Designing a minibinder against an NlpC/P60 domain-containing protein

Target, an NlpC/P60 domain-containing protein from a marine sediment metagenome: MISLRSIALHLWEKELGTPYRWGGDDPIGGFDCSGLVIEHLKSVGVLPAQGDWTADGLAKRFQGREVTKLKPGCLLFWFRGSKIGHVEIVWHVVGERVLTIGAAGGGSRTQTEADAERQNAYIKVRPARPEWVKAVDPFISS

Starting binder: MSEMEKAFIELLLLVEEGLEALDKNSDKFSEEEKDKIFKILAEIAEEITDNNAHYLKRVRLWQKRQ

Predicted complex (target, then binder):
């Protein structure tokens, strides 16, 4: 049986190269960090079809699903200032080594495809940045 | 899908298979060997998705229907 985790990961992988867009939540208009995560959690029914969340809001919604051992599909959160402001998806793990998929390189001034291009702001793969402050697995039962 | 986009997607799938194999067989490698192999695979994935994003991006995504 194909898991919701594997379906969501497949859908997130298909977004690689999609431009970042501030406030974006779909593949046509582009994504910001939380919009990317939300889109395919909605697609597989982990999140309800209606609703919108910031990165901080996602962290709160999944606080009953926090994990210490990462696997593909987990979410990693970073502070931006005094609160959680960035989220990425664990793509692959080898021991303590982690790669993520994320809408990276952009910010509030990334509002057009031309902005994304100038800022190299796309859905991309990176080694997980250090100092993430929370990890959740949205696919486990709470 | 362009032939170049298809080629980069195929390369990404091979990187994924390599990462999965490295993880599955982690007991057969030292930590130093895993560090080296992981770095190579990660650099390939970053090169494809960061320096070649235009081959992967869904071009129509910035042209909203009106």
């Amino acid at each position: 049986m194909i898991s919701l985790r594997s379906i969501a990961l497949h859908l997130w992988e298909k977004e690689l190269g999609t431009p970042y867009r501030w406030g974006g939540d779909d593949p046509i208009g582009g994504f910001d960090c939380s919009g990317l995560v939300i889109e395919h959690l909605k697609s597989v029914g982990v999140l309800p079809a209606q609703g919108d969340w910031t990165a901080d809001g996602l962290a709160k919604r999944f606080q009953g699903r926090e994990v210490t051992k990462l696997k593909p599909g987990c979410l990693l959160f970073w502070f931006r200032g005094s609160k959680i402001g960035h989220v990425e998806i664990v793509w692959h793990v080898v021991g303590e080594r982690v790669l993520t998929i994320g809408a990276a390189g952009g910010g509030s001034r990334t509002q057009t495809e031309a902005d994304a291009e100038r800022q190299n702001a796309y859905i991309k793969v990176r080694p997980a940045r250090p100092e993430w402050v929370k990890a959740v697995d949205p696919f486990i039962s709470s | 899908m362009s032939e170049m986009e298809k080629a980069f997607i195929e390369l990404l799938l091979l990187v994924e298979e390599g990462l999965e194999a490295l993880d599955k067989n982690s007991d057969k490698f030292s930590e130093e060997e895993k560090d080296k192999i992981f770095k190579i695979l990660a650099e390939i994935a970053e090169e494809i998705t960061d320096n070649n994003a235009h081959y992967l991006k869904r071009v129509r995504l910035w042209q909203k229907r009106q």

All structures and binding effects described here are predicted by computation, and none has been measured.

1. The first mutant combines L12Y and F38W. Binder Leu12 only grazes target Leu16, while binder Phe38 rests on target Val94, Arg97, Val98 and Leu99. Honestly, the mutant looks like a step backward in predicted binding. Tyr12 hydrogen-bonds to target Glu13 and Trp38 reaches target Pro127, but the binder moves and its Glu16 loses a hydrogen bond to target Trp91. The added bulk may disturb the fit, though neither substitution can be singled out. The starting design remains the incumbent.

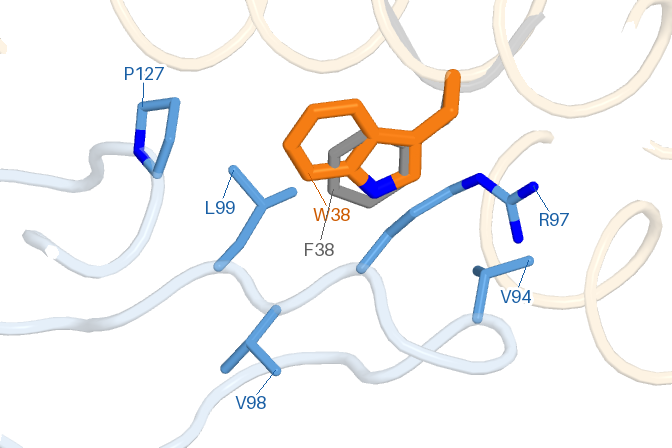
F38W beside target Val94, Arg97, Val98, Leu99 and Pro127, with the old side chain gray, the new one orange and target residues blue. These views use one predicted model apiece and draw its polar contacts as dashes; the description keeps to bonds found in a majority of the models.

2. L19K and F38T alter binder Leu19, which lies against target His92 and Leu99, and Phe38, which covers the strand from target Val94 to Leu99. The pair is evaluated for its effect on binding, and the prediction is strongly unfavorable. No reliable bound arrangement emerges. Replacing these greasy side chains with a charged one and a small polar one probably strips the interface of its hydrophobic center.

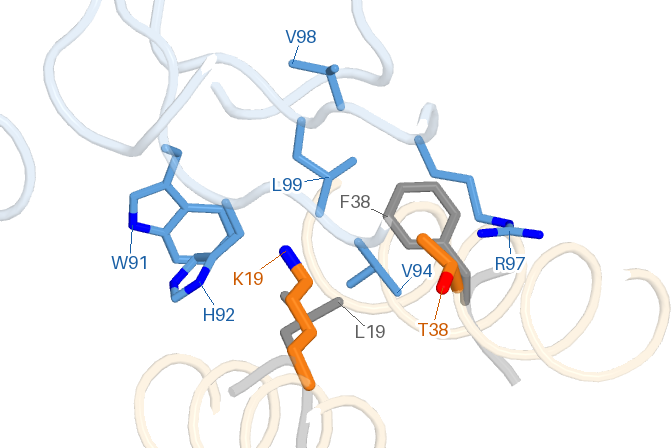
L19K and F38T, laid onto the earlier design's pose, near target His92, Val94 and Leu99.

3. F38W now comes with E46M. Binder Phe38 sits on the patch around target Val94 and Leu99, and binder Glu46 leans on target Arg126. By prediction, the pair likely favors complex formation. Trp38 gives up target Val98 but reaches Pro127, and Met46 touches both Arg126 and Pro127. More nonpolar cover over the proline is a plausible reason, with the credit shared. This mutant becomes the incumbent.

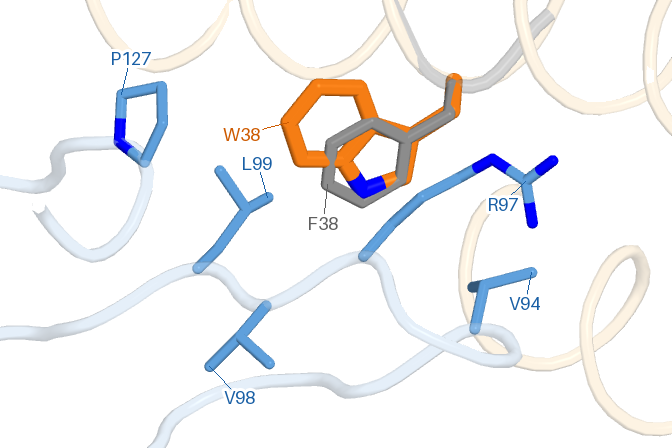
F38W with target Val94, Arg97, Val98, Leu99 and Pro127.

4. M46V and K57R change binder Met46, which lies on target Arg126 and Pro127, and binder Lys57, which just brushes target Gly17. With both, the binder appears in the model to bind about as tightly. Val46 only skims the target, and Arg57 finds no lasting partner. Full contact at position 46 seems dispensable in this setting, unless the two effects cancel. The incumbent stays.

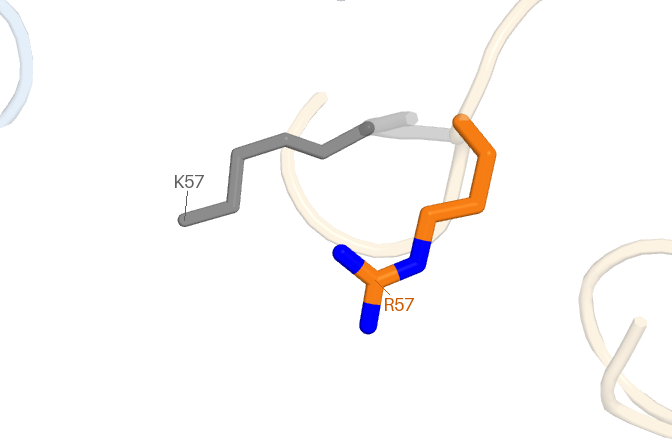
K57R, with the old binder laid onto the new pose and no target residue close enough to draw.

5. Next come E16D and L22F. Binder Glu16 touches target Trp91 and hydrogen-bonds to His92, but sits near the like charge of target Glu13; binder Leu22 meets target Val94. Honestly, the predicted result is a step backward. Asp16 keeps the hydrogen bond and the repulsion, Phe22 still meets Val94, and the binder slides, taking Trp38 off target Pro127. The larger ring may force that movement, but the pairing leaves this open.

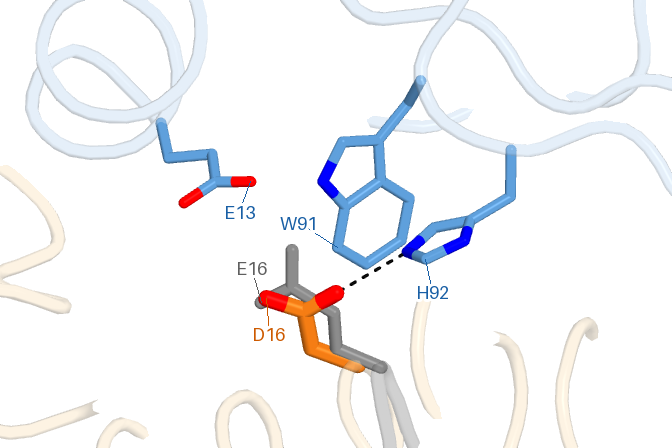
E16D with target Glu13, Trp91 and His92.

6. In the S26G and D50A mutant, binder Ser26 has no regular partner to lose, whereas binder Asp50 hydrogen-bonds to target Asn120 and forms a salt bridge with target Lys124. The computed call on binding is strongly unfavorable, and the complex cannot be placed with confidence. Alanine can make neither side-chain interaction, and glycine may also loosen the first helix, so either could be responsible.

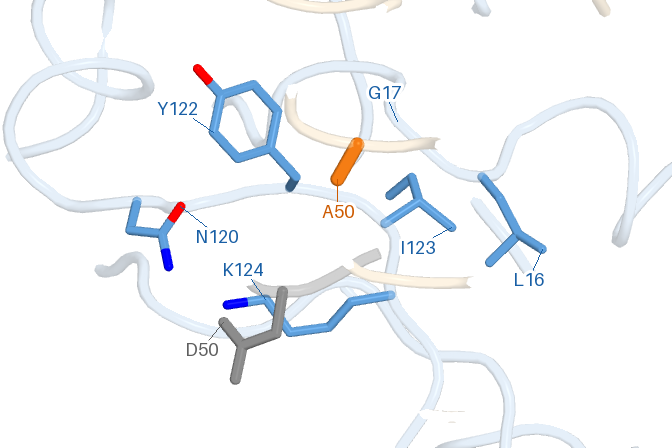
D50A, laid onto the earlier design's pose, near target Asn120, Tyr122 and Lys124.

7. E16K and E20D act on the first helix. Binder Glu16 contacts target Trp91 and His92 close to the acidic Glu13, and binder Glu20 rests against His92. The pair is predicted to favor complex formation. Lys16 forms a salt bridge with Glu13, Asp20 hydrogen-bonds to His92, and binder Leu12 and Leu19 settle against Trp91. Turning repulsion into attraction is the natural explanation, although Asp20 may contribute. Both substitutions enter the new incumbent.

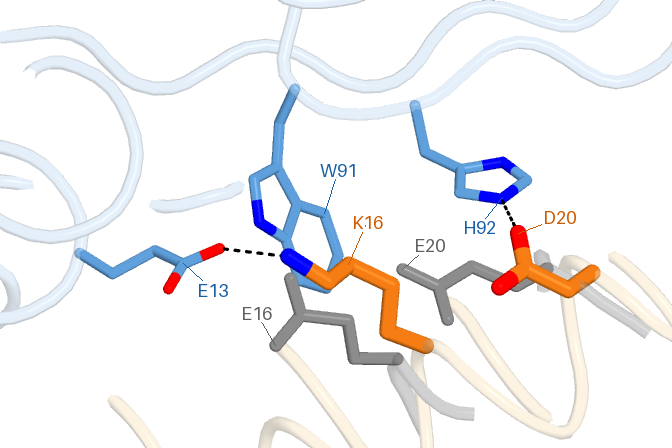
E16K and E20D with target Glu13, Trp91 and His92.

8. L12Y is tested alone, replacing a binder leucine now nestled among target Glu13, Leu16 and Trp91. With L12Y, the modelled binder appears to bind far less tightly. Tyr12 hydrogen-bonds to Glu13 and Trp91, while binder Asp50 loses its hydrogen bond to target Tyr122. New hydrogen bonds need not be a net gain, since polar groups must shed water to form them. The site probably suits a smaller, wholly nonpolar side chain.

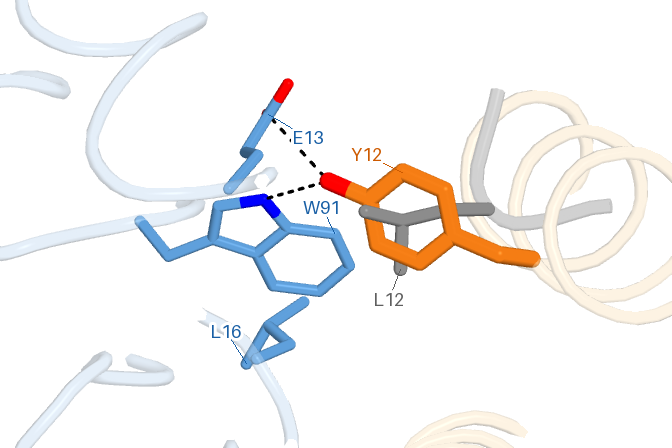
L12Y with target Glu13, Leu16 and Trp91.

9. L22Y replaces the binder leucine that sits against target Val94. Honestly, the mutant looks like a large step backward in the prediction, which yields no trustworthy complex. Phenylalanine here was also part of an unfavorable mutant, so the space beside Val94 may accommodate an aromatic ring poorly.

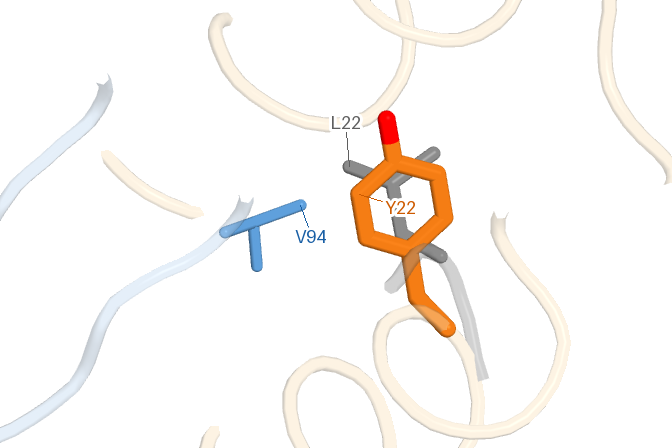
L22Y beside target Val94.

10. K16L changes binder Lys16, which pairs with target Glu13 and lies along target Trp91. Evaluated for its effect on binding, it draws a strongly unfavorable prediction. The new leucine touches Trp91 and His92, but the salt bridge is gone and binder Leu19 leaves Trp91. As a lone substitution, this is good evidence that the position benefits from positive charge as well as packing.

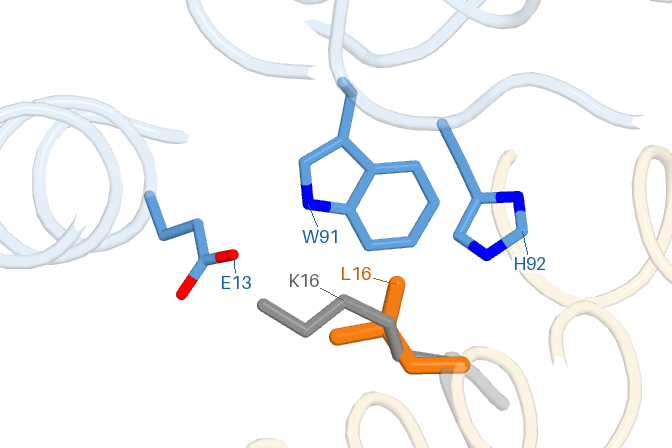
K16L with target Glu13, Trp91 and His92.

11. D50E lengthens binder Asp50, which hydrogen-bonds to target Tyr122, by one methylene group. The calculation says D50E likely favors complex formation. Glu50 lies against the tyrosine instead of hydrogen-bonding to it. The longer chain may fit that surface better while keeping its charge, though so modest a change in contacts explains little. This mutant becomes the incumbent.

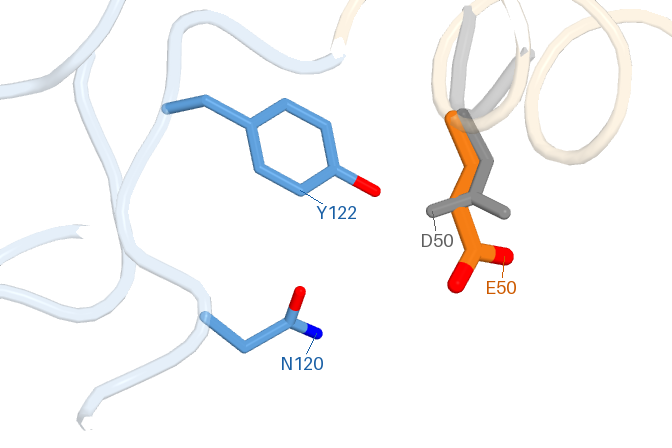
D50E with target Asn120 and Tyr122.

12. L12Y is paired with D20Y. Binder Leu12 contacts target Glu13, Leu16 and Trp91, and binder Asp20 hydrogen-bonds to target His92. With two tyrosines, the binder is predicted to bind far less tightly. Tyr12 retains only Leu16, and Tyr20 has no stable partner. Binder Phe8 and Ile9 also lift off target Leu16 and Lys14. L12Y could account for the loss by itself, so the cost of D20Y is uncertain.

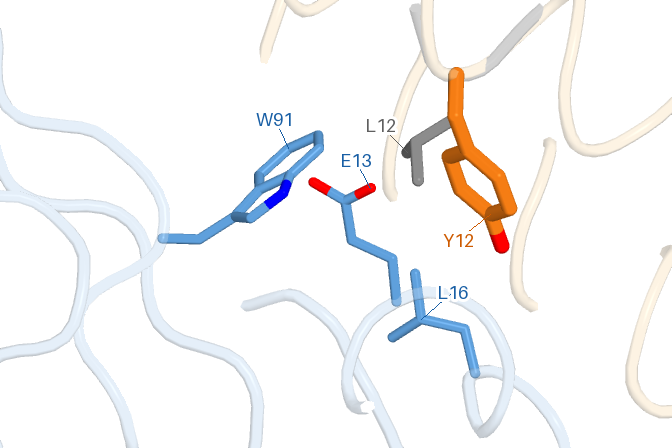
L12Y shown with target Glu13, Leu16 and Trp91.

13. D23G removes the side chain of binder Asp23, which touches target Val94. Honestly, the mutant looks like a wash for predicted binding. Gly23 hardly reaches Val94, and binder Ala45 picks up target Val125. An aspartate against a valine presumably contributes little in the first place. The incumbent keeps Asp23.

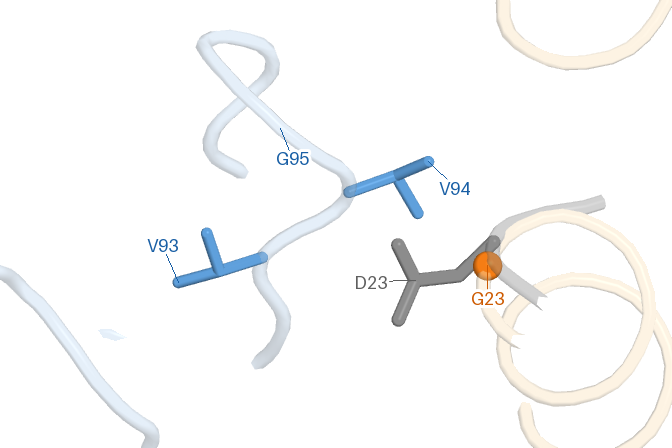
D23G near target Val93, Val94 and Gly95.

14. L12Y returns with K24E. Binder Leu12 occupies its site by target Glu13, Leu16 and Trp91, while binder Lys24 makes no consistent contact. The predicted effect on binding is strongly unfavorable. Tyr12 again hydrogen-bonds to Glu13 and Trp91, Glu24 stays unengaged, and binder Phe8, Ile9 and Ala42 lose contacts. The tyrosine is the likelier cause, given how it fares alone.

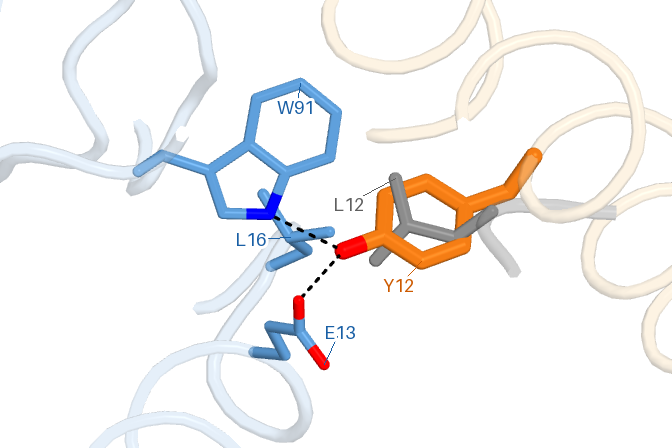
L12Y among target Glu13, Leu16 and Trp91.

15. M46I replaces binder Met46, which in the incumbent rests on target Pro127. M46I likely disfavors complex formation, by a wide computed margin. Ile46 keeps Pro127 and adds target Val125, but the binder repositions, and its Phe8, Ile9 and Leu12 lose contacts. Branching alone is a poor explanation, because valine was tolerated in an earlier background alongside K57R. The cost may lie in the displaced first helix.

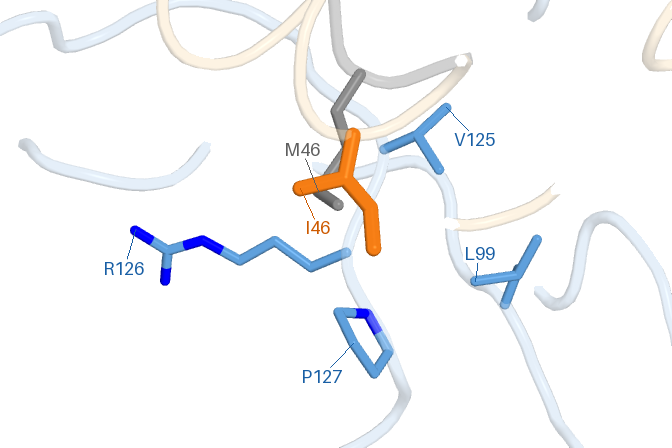
M46I with target Leu99, Val125, Arg126 and Pro127.

16. F8V changes binder Phe8, whose ring lies on target Leu16. With F8V, the binder appears in the prediction to bind much less tightly. Val8 holds no contact with the target, binder Ile9 leaves target Lys14, and binder Leu12 leaves target Glu13 and Leu16. Valine is probably too short to anchor this end of the helix.

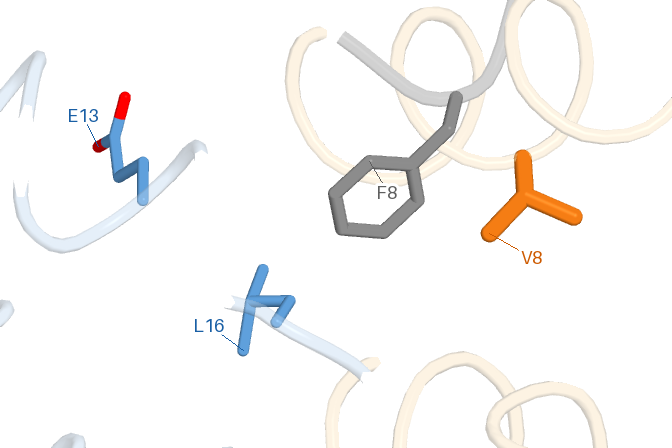
F8V with target Glu13 and Leu16.

17. F8L puts leucine in place of the same binder ring on target Leu16. Honestly, the modelled mutant looks like a large step backward. Leu8 also fails to engage, binder Ile9 loses target Lys14, and distant binder Arg60 loses its salt bridge to target Glu113. Hydrophobicity alone seems insufficient here; the reach or flat face of phenylalanine probably matters.

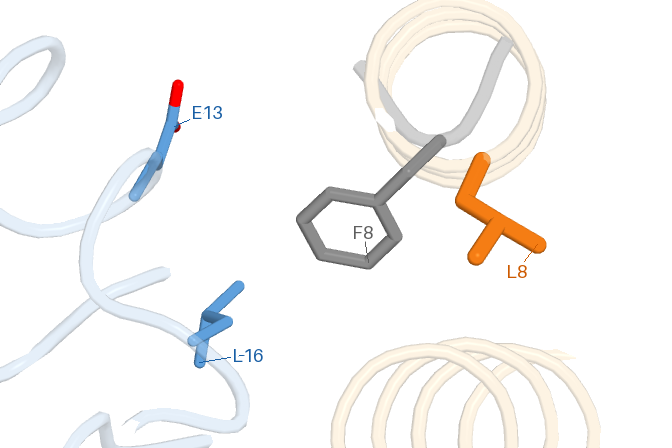
F8L with target Glu13 and Leu16.

18. K16M comes with D23Q. Binder Lys16 bridges to target Glu13 and touches Trp91 and His92, and binder Asp23 touches target Val94. The computed verdict on binding is strongly unfavorable. Gln23 keeps Val94, but Met16 keeps only Trp91, and binder Phe8, Ile9 and Leu12 shed contacts. Methionine resembles lysine in length but has no charge, so, as with K16L, the missing salt bridge is the likely cause.

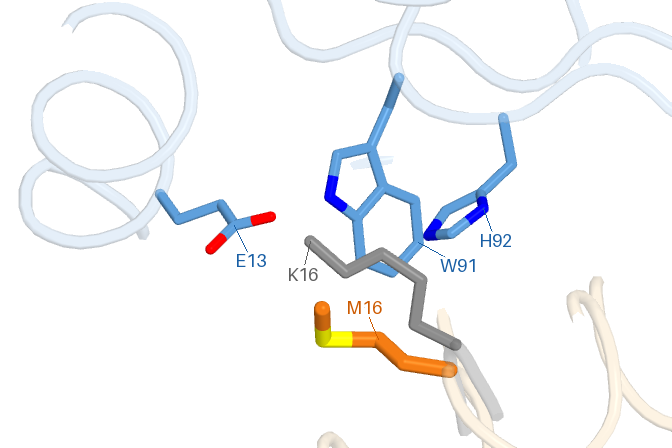
K16M with target Glu13, Trp91 and His92.

19. D35E and R60L both lie in the second helix. Binder Asp35 pairs with target Arg97; binder Arg60 touches target Pro19, hydrogen-bonds to the Pro27 backbone and pairs with Glu113. The two are predicted to strongly disfavor complex formation. Glu35 preserves its salt bridge, but Leu60 falls out of contact, and binder Lys57 loses its bridge to target Glu117. Losing the arginine probably matters most, though it is not tested alone.

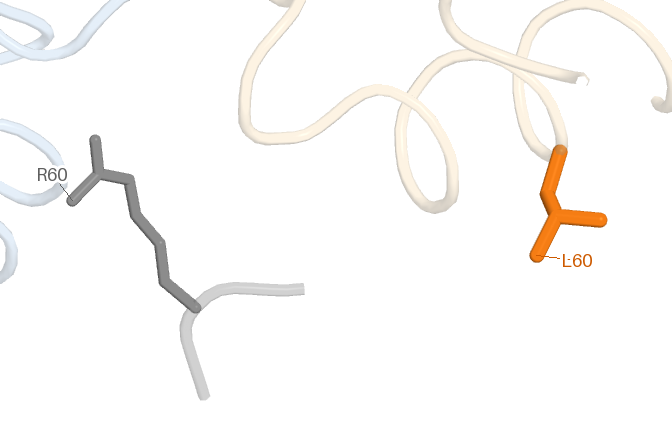
R60L, with the old binder laid onto the new pose and no target residue near enough to draw.

The best design overall is the incumbent from mutant 11, carrying E16K, E20D, F38W, E46M and D50E. It is predicted to bind far better than the starting design, with a confidently modelled interface.

Final binder: MSEMEKAFIELLLLVKEGLDALDKNSDKFSEEEKDKIWKILAEIAMEITENNAHYLKRVRLWQKRQ

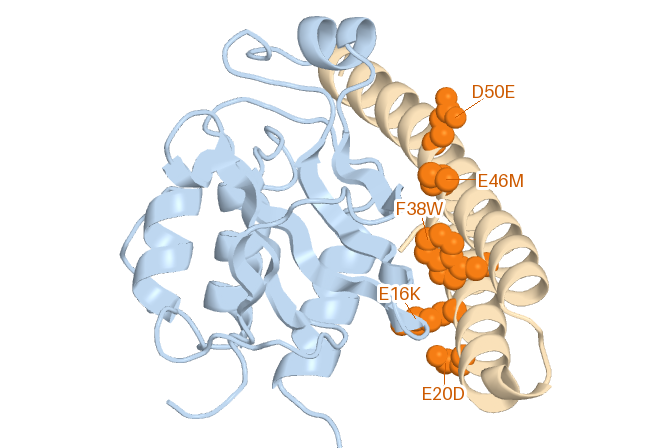
The whole final complex, with the target pale blue, the binder pale orange and the side chains that differ from the start as orange spheres.

The predictions favor a hydrophobic center spread over both helices. On the first, binder Phe8 covers target Leu16, and leucines at binder positions 12, 19 and 22 line target Trp91, His92, Val94 and Leu99. On the second, binder Trp38 spans target Val94 to Leu99 and joins Met46 at target Pro127, although these two were gained only as a pair.

Around that center, the predictions favor complementary charge: binder Lys16 for target Glu13, acidic binder residues 31 and 35 for target Arg97, and binder Lys57, Arg60 and Lys64 for target Glu117 and Glu113. Of these, Lys16 has the most direct support. Binder Asp20 offers a hydrogen bond to target His92, glutamate is preferred to aspartate at binder position 50 beside target Tyr122, and binder position 23 tolerates glycine.

The predictions argue against smaller aliphatic residues at binder position 8, tyrosine at 12 or 22, an uncharged residue at 16 and isoleucine at 46. With less certainty, they also argue against making 19 and 38 polar or removing the charges at 50 and 60. Many unfavorable mutants gain a hydrogen bond while losing the contacts of binder Phe8 and Ile9, so keeping the first helix seated appears to count for more than adding a polar contact.